# Substitutions in a minibinder against Streptomyces isochorismatase

Target, isochorismatase from Streptomyces: METYSEREVPPGADPLTRQLLRQMVAGCLRLEPAELPGDDEDLVDHGLDSISTMRLISAWHRRGIEVGFPELMARPTLGHWWQLISQERSPRTP

Starting binder, 88 residues: SNRRVEQESNARQLYEYHTPKVPEKDKAEHRRLFEEALRVAKENPPGSPEVVRAAGELRAFLMEKIPGPSARTRDAINAAAQVFRDMA

Computed backbone of the complex, before any changes:
């Protein structure tokens, strides 16, 4: 019996979809989602700082998504971050 | 609480991010400064002089001991200190 199904609706409980990821990163960069860099472009080069990245990690952890700062910074791109997030939601076997 | 676990986890992730960059001879002092900042942040109010001092010592150590840090490494060093100030 999971706590999620017991009437509890935690703040920020919307599923972490690819669209929500893009909205969160756009907010950090003070851009509209349509203005985001491509999925393979370096987010730090586009202005994403470490404090904002830690805030994203915290927000994702509250949604049950466990990704860490070293992993994110190894390739700080929307595409790679979505891969990491997708693996945490529905892990694929090797 | 979940918030305290989250804040401590964030601090440990930044510690793990920086550890490979710290010379081997300095890793023990890195751990000591990290553990002290964590302890102080748990025991004092946000923004207290004790937290500011401990976080500042950790930041200064990382800036000195990590050779030739890039701009993004310097930004991450500053974040490592800020996490403690925000935690307390």
């Amino acid at each position: 019996m999971e706590t999620y199904s017991e009437r509890e609706v935690p703040p920020g409980a919307d599923p972490l979809t690819r669209q929500l990821l893009r909205q969160m990163v756009a907010g950090c960069l003070r851009l509209e989602p349509a203005e985001l860099p491509g999925d393979d472009e370096d987010l730090v080069d586009h202005g994403l700082d470490s404090i904002s990245t830690m805030r994203l990690i915290s927000a994702w952890h509250r949604r049950g998504i466990e990704v860490g700062f070293p992993e994110l910074m190894a390739r700080p791109t929307l595409g790679h971050w979505w891969q990491l997030i997708s693996q945490e939601r529905s892990p694929r076997t090797p | 609480s979940n918030r305290r676990v989250e804040q401590e986890s964030n601090a440990r992730q930044l510690y793990e991010y920086h550890t490979p960059k710290v010379p081997e001879k300095d890793k023990a002092e890195h751990r000591r400064l990290f553990e002290e900042a964590l302890r102080v942040a748990k025991e004092n109010p946000p923004g207290s002089p004790e937290v500011v001092r401990a976080a500042g010592e950790l930041r200064a150590f990382l800036m000195e001991k990590i050779p030739g840090p890039s701009a993004r490494t310097r930004d991450a060093i500053n974040a490592a200190a800020q996490v403690f100030r925000d935690m307390a």

All structures and binding effects described here are computed predictions, not experimental measurements.

1. A79→N. Binder residue A79, in helix 4, lies against target S50 and I51. Predicted binding is reduced relative to the parent sequence (the best design so far, here the starting binder), so the substitution is dropped. N79 hydrogen-bonds to S50 but leaves I51, and binder Q82 also loses I51. Binder D75 gains a backbone hydrogen bond to S50 while losing touch with target D49. The added polar bonds probably do not repay the lost packing.

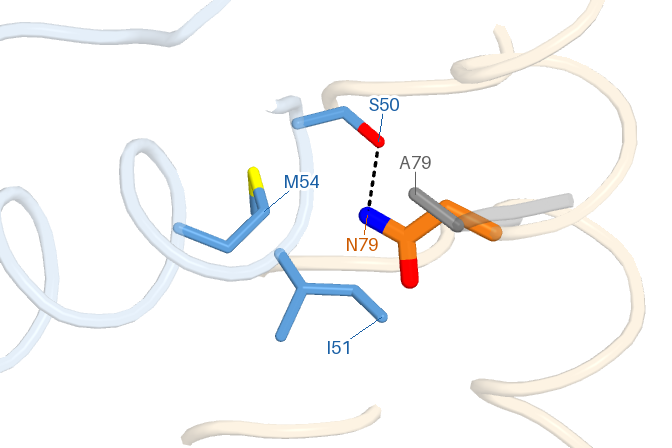
A79→N beside target S50, I51 and M54, with the old side chain in gray, the new one in orange and target residues in blue. Throughout, dashed lines are the polar contacts of just the one model drawn; the text goes by what most predictions agree on, which may be fewer bonds.

2. Y17→H. In binder helix 1, Y17 rests on target F69, P70 and M73. The mutant scores below the parent sequence and is not kept. H17 still reaches F69 and M73 but not P70, which suggests that the smaller, more polar ring covers this hydrophobic patch less fully.

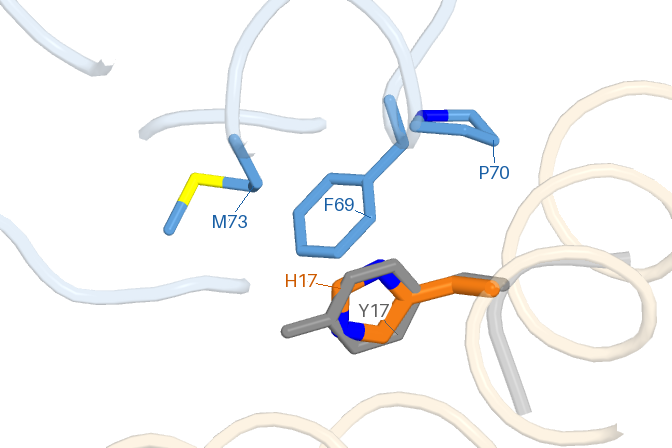
Y17→H with target F69, P70 and M73.

3. E6→F. Near the start of binder helix 1, E6 forms a salt bridge with target R62. The predicted effect is negative, and E6 stays. F6 finds no stable partner on the target, so the substitution appears to give up a charge pair for nothing in return.

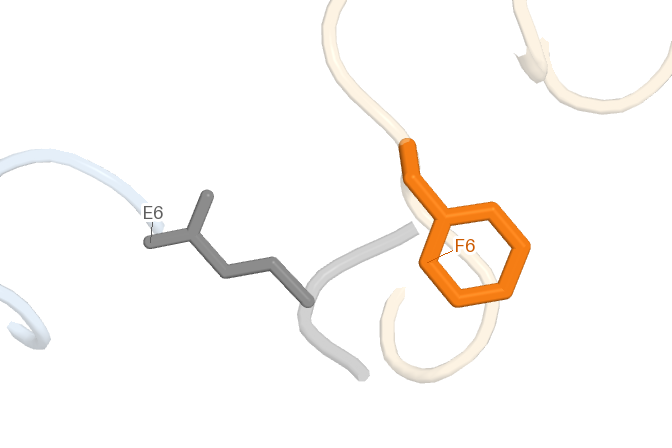
E6→F, with the old binder laid onto the new pose and no target residue near enough to draw.

4. E6→K. The binder glutamate that pairs with target R62 now becomes a positively charged residue. This mutant is inferior by the score and is set aside. K6 touches target S58 but cannot form the salt bridge, and its new contact evidently does not make up the difference.

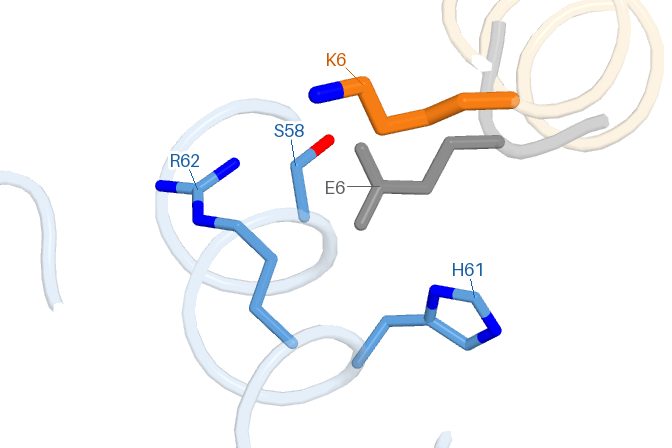
E6→K with target S58, H61 and R62.

5. A79→F. An aromatic ring replaces the binder methyl group that faces target S50 and I51. Predicted binding is greatly reduced, and alanine is retained. F79 keeps both neighbors and adds target M54, but the interface shifts. Binder E6 trades its salt bridge with R62 for a hydrogen bond to target S58, binder R72 loses target D45, and binder Q82 leaves I51. New contacts from binder Q13 to target F69 and from R72 to target M73 do not compensate. Together with A79→N, this suggests there is little room here.

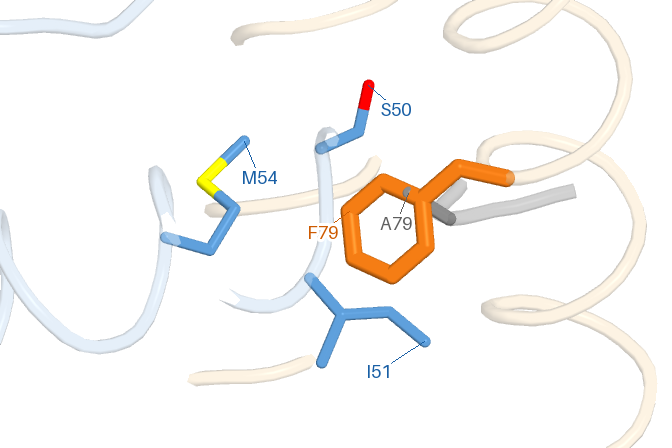
A79→F with target S50, I51 and M54.

6. R72→L. From binder helix 4, R72 makes salt bridges to target D42 and D45 and lies along target V44. The substitution is predicted to be strongly deleterious and is discarded. L72 keeps V44 and picks up target M73, but it offers the aspartates no countercharge. Hydrophobic contact seems a poor replacement for charge pairing at this acidic site.

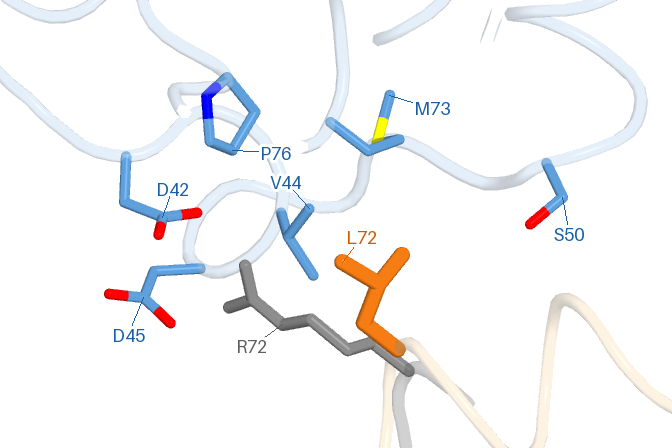
R72→L with target D42, V44, D45, S50, M73 and P76.

7. Y17→V. The binder tyrosine over target F69, P70 and M73 becomes a short, branched residue. The mutant scores far below the parent sequence, which stands. No reliable bound arrangement is predicted, so new contacts cannot be assigned. Valine is hydrophobic, but it probably lacks the reach and broad face needed to cover the patch.

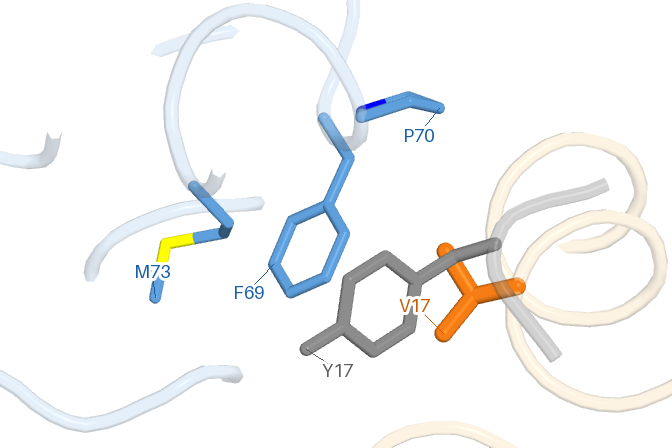
Y17→V with target F69, P70 and M73.

8. E6→R. Arginine replaces the binder's salt-bridge partner for target R62. Predicted binding is essentially unchanged, and the parent sequence keeps E6. R6 lies against target H61 instead, so the salt bridge is not indispensable. The flat guanidinium group may recover at H61 what phenylalanine and lysine do not, although the contacts alone cannot settle this.

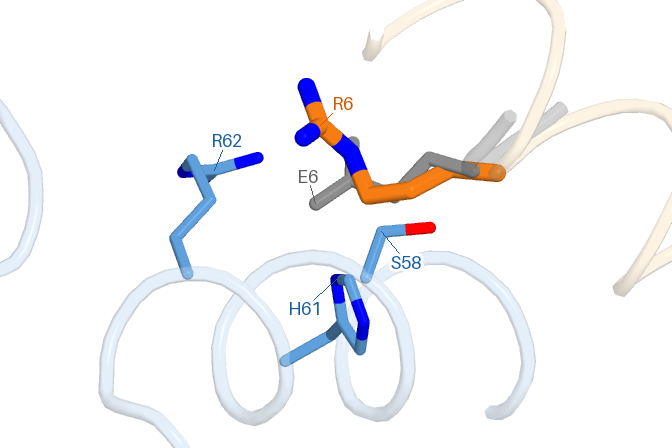
E6→R with target S58, H61 and R62.

9. D75→S. D75, in binder helix 4, touches target D49 and hydrogen-bonds to both the backbone and the side chain of target S50. The predicted effect is strongly negative, and the substitution is not adopted. The mutant cannot be placed on the target with confidence. Serine is shorter and uncharged, and likely cannot reproduce the way a carboxylate holds S50 at the start of a target helix.

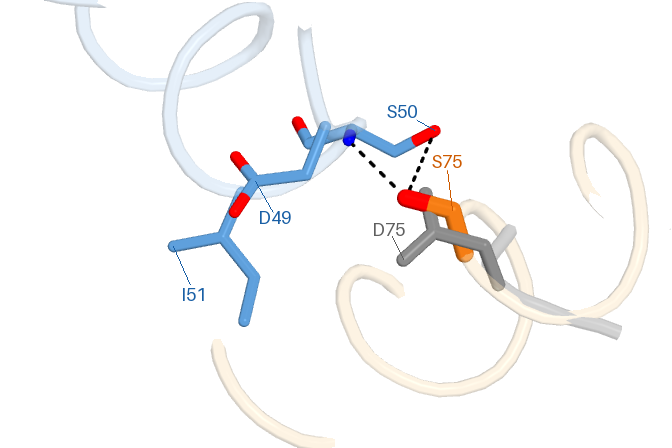
D75→S with target D49, S50 and I51.

10. L14→I. L14, in binder helix 1, nestles against target M54 and F69. The mutant is markedly inferior by the score, so leucine remains. I14 touches the same residues, while binder R72 loses its salt bridge to target D45 and gains contact with target M73 and P76. Isoleucine branches closer to the backbone, which may change how the binder seats and disturb that distant charge pair.

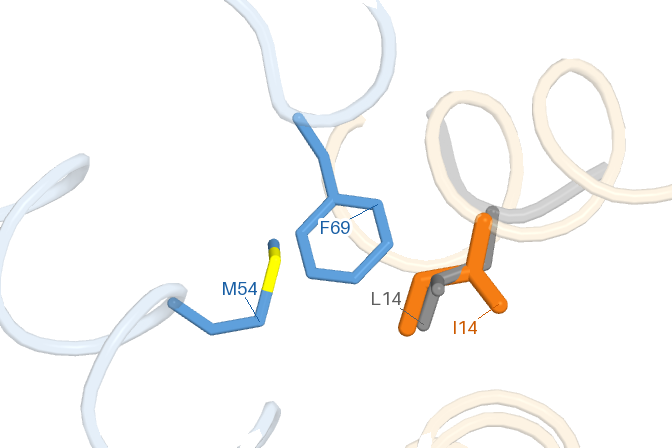
L14→I with target M54 and F69.

11. N10→H. One helical turn before L14, binder N10 contacts target M54. Predicted binding is improved, and this mutant becomes the parent sequence. H10 preserves the M54 contact and adds a hydrogen bond to target S58. An imidazole ring plausibly suits this mixed surface because it can lie against a methionine while presenting a nitrogen to a serine hydroxyl.

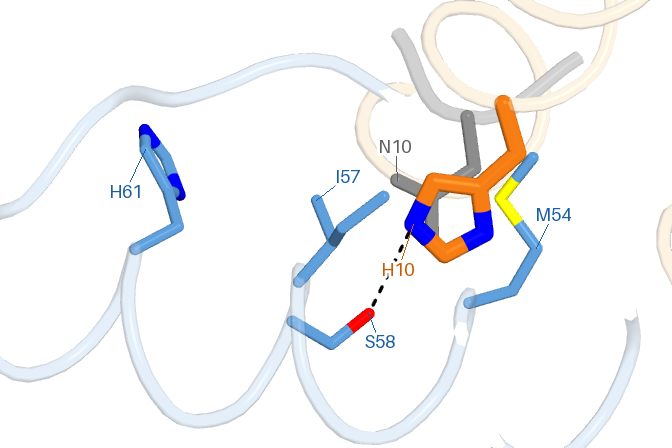
N10→H with target M54, I57, S58 and H61.

12. Y17→N. With H10 now in place, a small amide replaces the binder ring that covers target F69, P70 and M73. The substitution is predicted to be highly deleterious and is dropped. As with valine, the modelled placement is too uncertain to yield contacts. Histidine costs less than either, which points to a need for a ring of sufficient size.

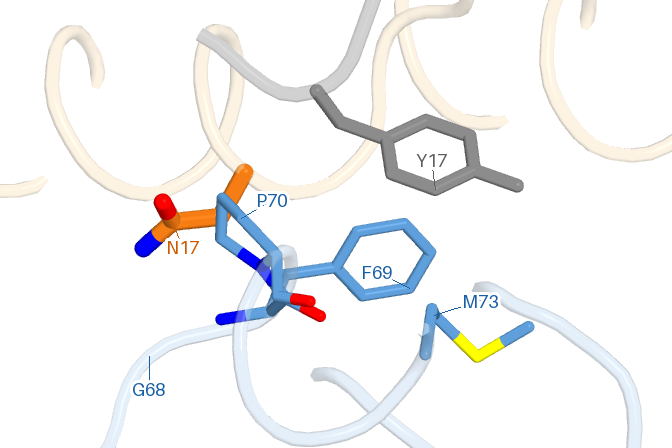
Y17→N laid onto the earlier design's pose, with target G68, F69, P70 and M73.

13. L14→I. This substitution is now made in the H10 background, where binder L14 contacts target F69. The mutant scores below the parent sequence, by less than before, and is not carried forward. I14 touches both target M54 and F69. Binder R72 again loses target D45 and meets target M73 and P76, this time also hydrogen-bonding to the M73 backbone. The recurrence supports the idea that side-chain shape at position 14 influences how helix 4 meets the target.

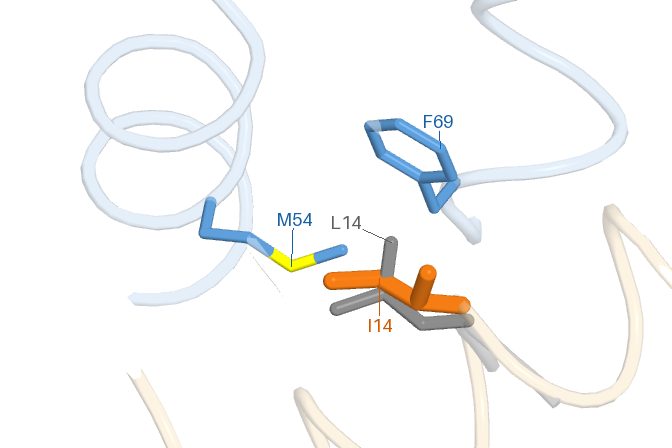
L14→I in the H10 background, with target M54 and F69.

14. R72→T. A short, hydroxyl-bearing residue replaces the binder arginine that spans target D42, V44 and D45. Predicted binding is sharply reduced, and arginine stays. T72 retains only the V44 contact, presumably because it has neither the length nor the charge to engage the aspartates.

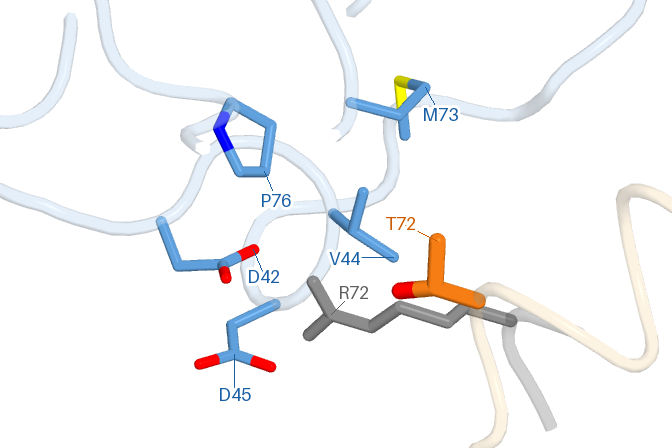
R72→T with target D42, V44, D45, M73 and P76.

15. R72→N. The same binder arginine, paired with target D42 and D45 and resting on V44, becomes a neutral amide. The mutant is far inferior by the score and is discarded. N72 likewise touches only V44. Leucine, threonine and asparagine all keep that contact and all lose the salt bridges, so the charge pairing is the likely source of arginine's value.

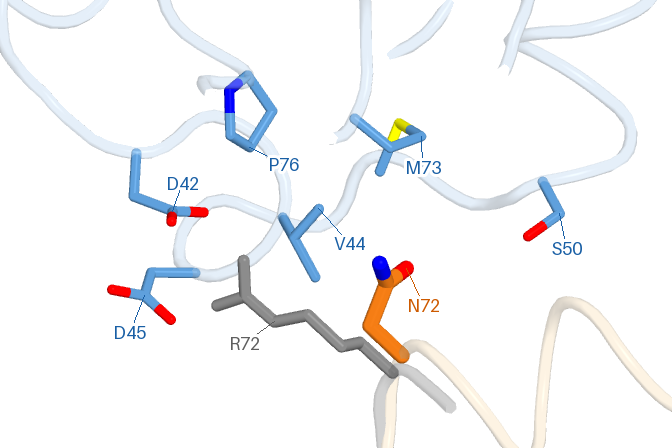
R72→N with target D42, V44, D45, S50, M73 and P76.

16. F84→L. F84 lies toward the end of binder helix 4 and has no persistent contact with the target. The substitution is predicted to be beneficial, and it joins H10 in the parent sequence. L84 makes no lasting target contact either, so the contacts do not explain the gain. An indirect effect on the binder's own packing or helix stability is possible.

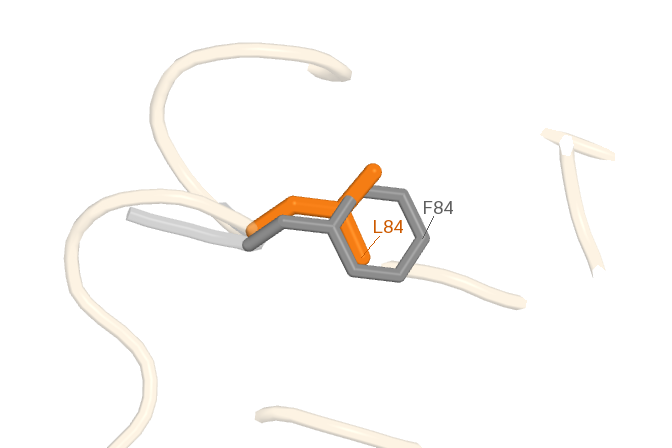
F84→L, with no target residue near enough to draw.

17. Q13→M. Q13, in binder helix 1, hydrogen-bonds to the backbone of target F69. The predicted effect is large and negative, so glutamine is kept. M13 gives up that bond and touches target I57 instead. Binder R72 also loses target V44 and D45, and binder A76 loses F69. The glutamine amide probably fixes the binder's position in a way that a nonpolar side chain of similar length cannot.

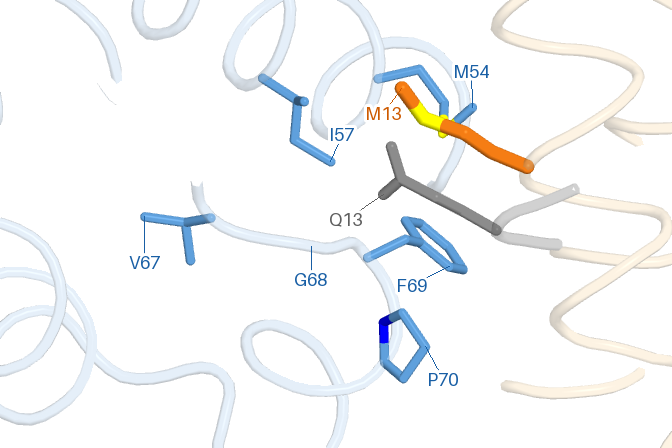
Q13→M with target M54, I57, V67, G68, F69 and P70.

The best design overall carries N10→H and F84→L. It scores above the starting binder, and its interface is predicted with confidence.

Final binder: SNRRVEQESHARQLYEYHTPKVPEKDKAEHRRLFEEALRVAKENPPGSPEVVRAAGELRAFLMEKIPGPSARTRDAINAAAQVLRDMA

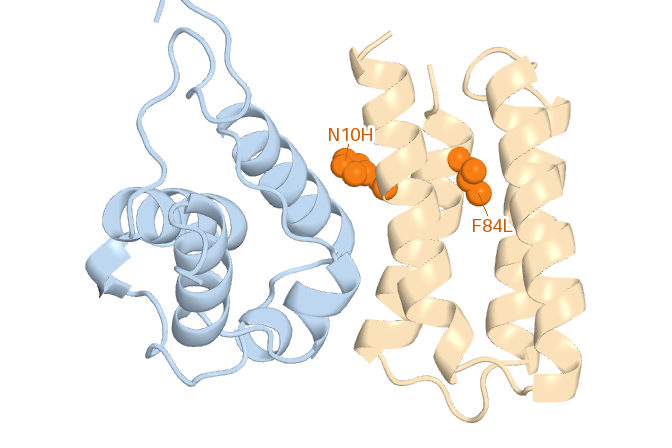
The final complex, with the target in pale blue, the binder in pale orange and the side chains that differ from the start as orange spheres.

For this target, the predictions favor a binder whose helices 1 and 4 combine hydrophobic packing with well-placed polar anchors. On helix 1, they favor a large aromatic ring at position 17 over target F69, P70 and M73, and leucine rather than isoleucine at 14 against target M54 and F69. Glutamine at 13 bonds to the F69 backbone, and histidine at 10 links M54 with target S58. Position 6 is more tolerant: glutamate facing target R62 and arginine against target H61 score about equally, though phenylalanine and lysine fall short.

On helix 4, the predictions favor arginine at 72 for target D42 and D45, aspartate at 75 for target S50, and a small residue such as alanine at 79 beside target I51. Binder A76 and Q82 also touch the target, at F69 and I51 respectively, but are untested. Away from the contact surface, leucine is preferred to phenylalanine at 84.

The computed results argue against shrinking the ring at 17, removing the charge at 72, replacing the hydrogen-bonding groups at 13 and 75, or adding bulk at 79. An extra contact is not enough to recommend a substitution, since several mutants gain one while losing established interactions and score lower.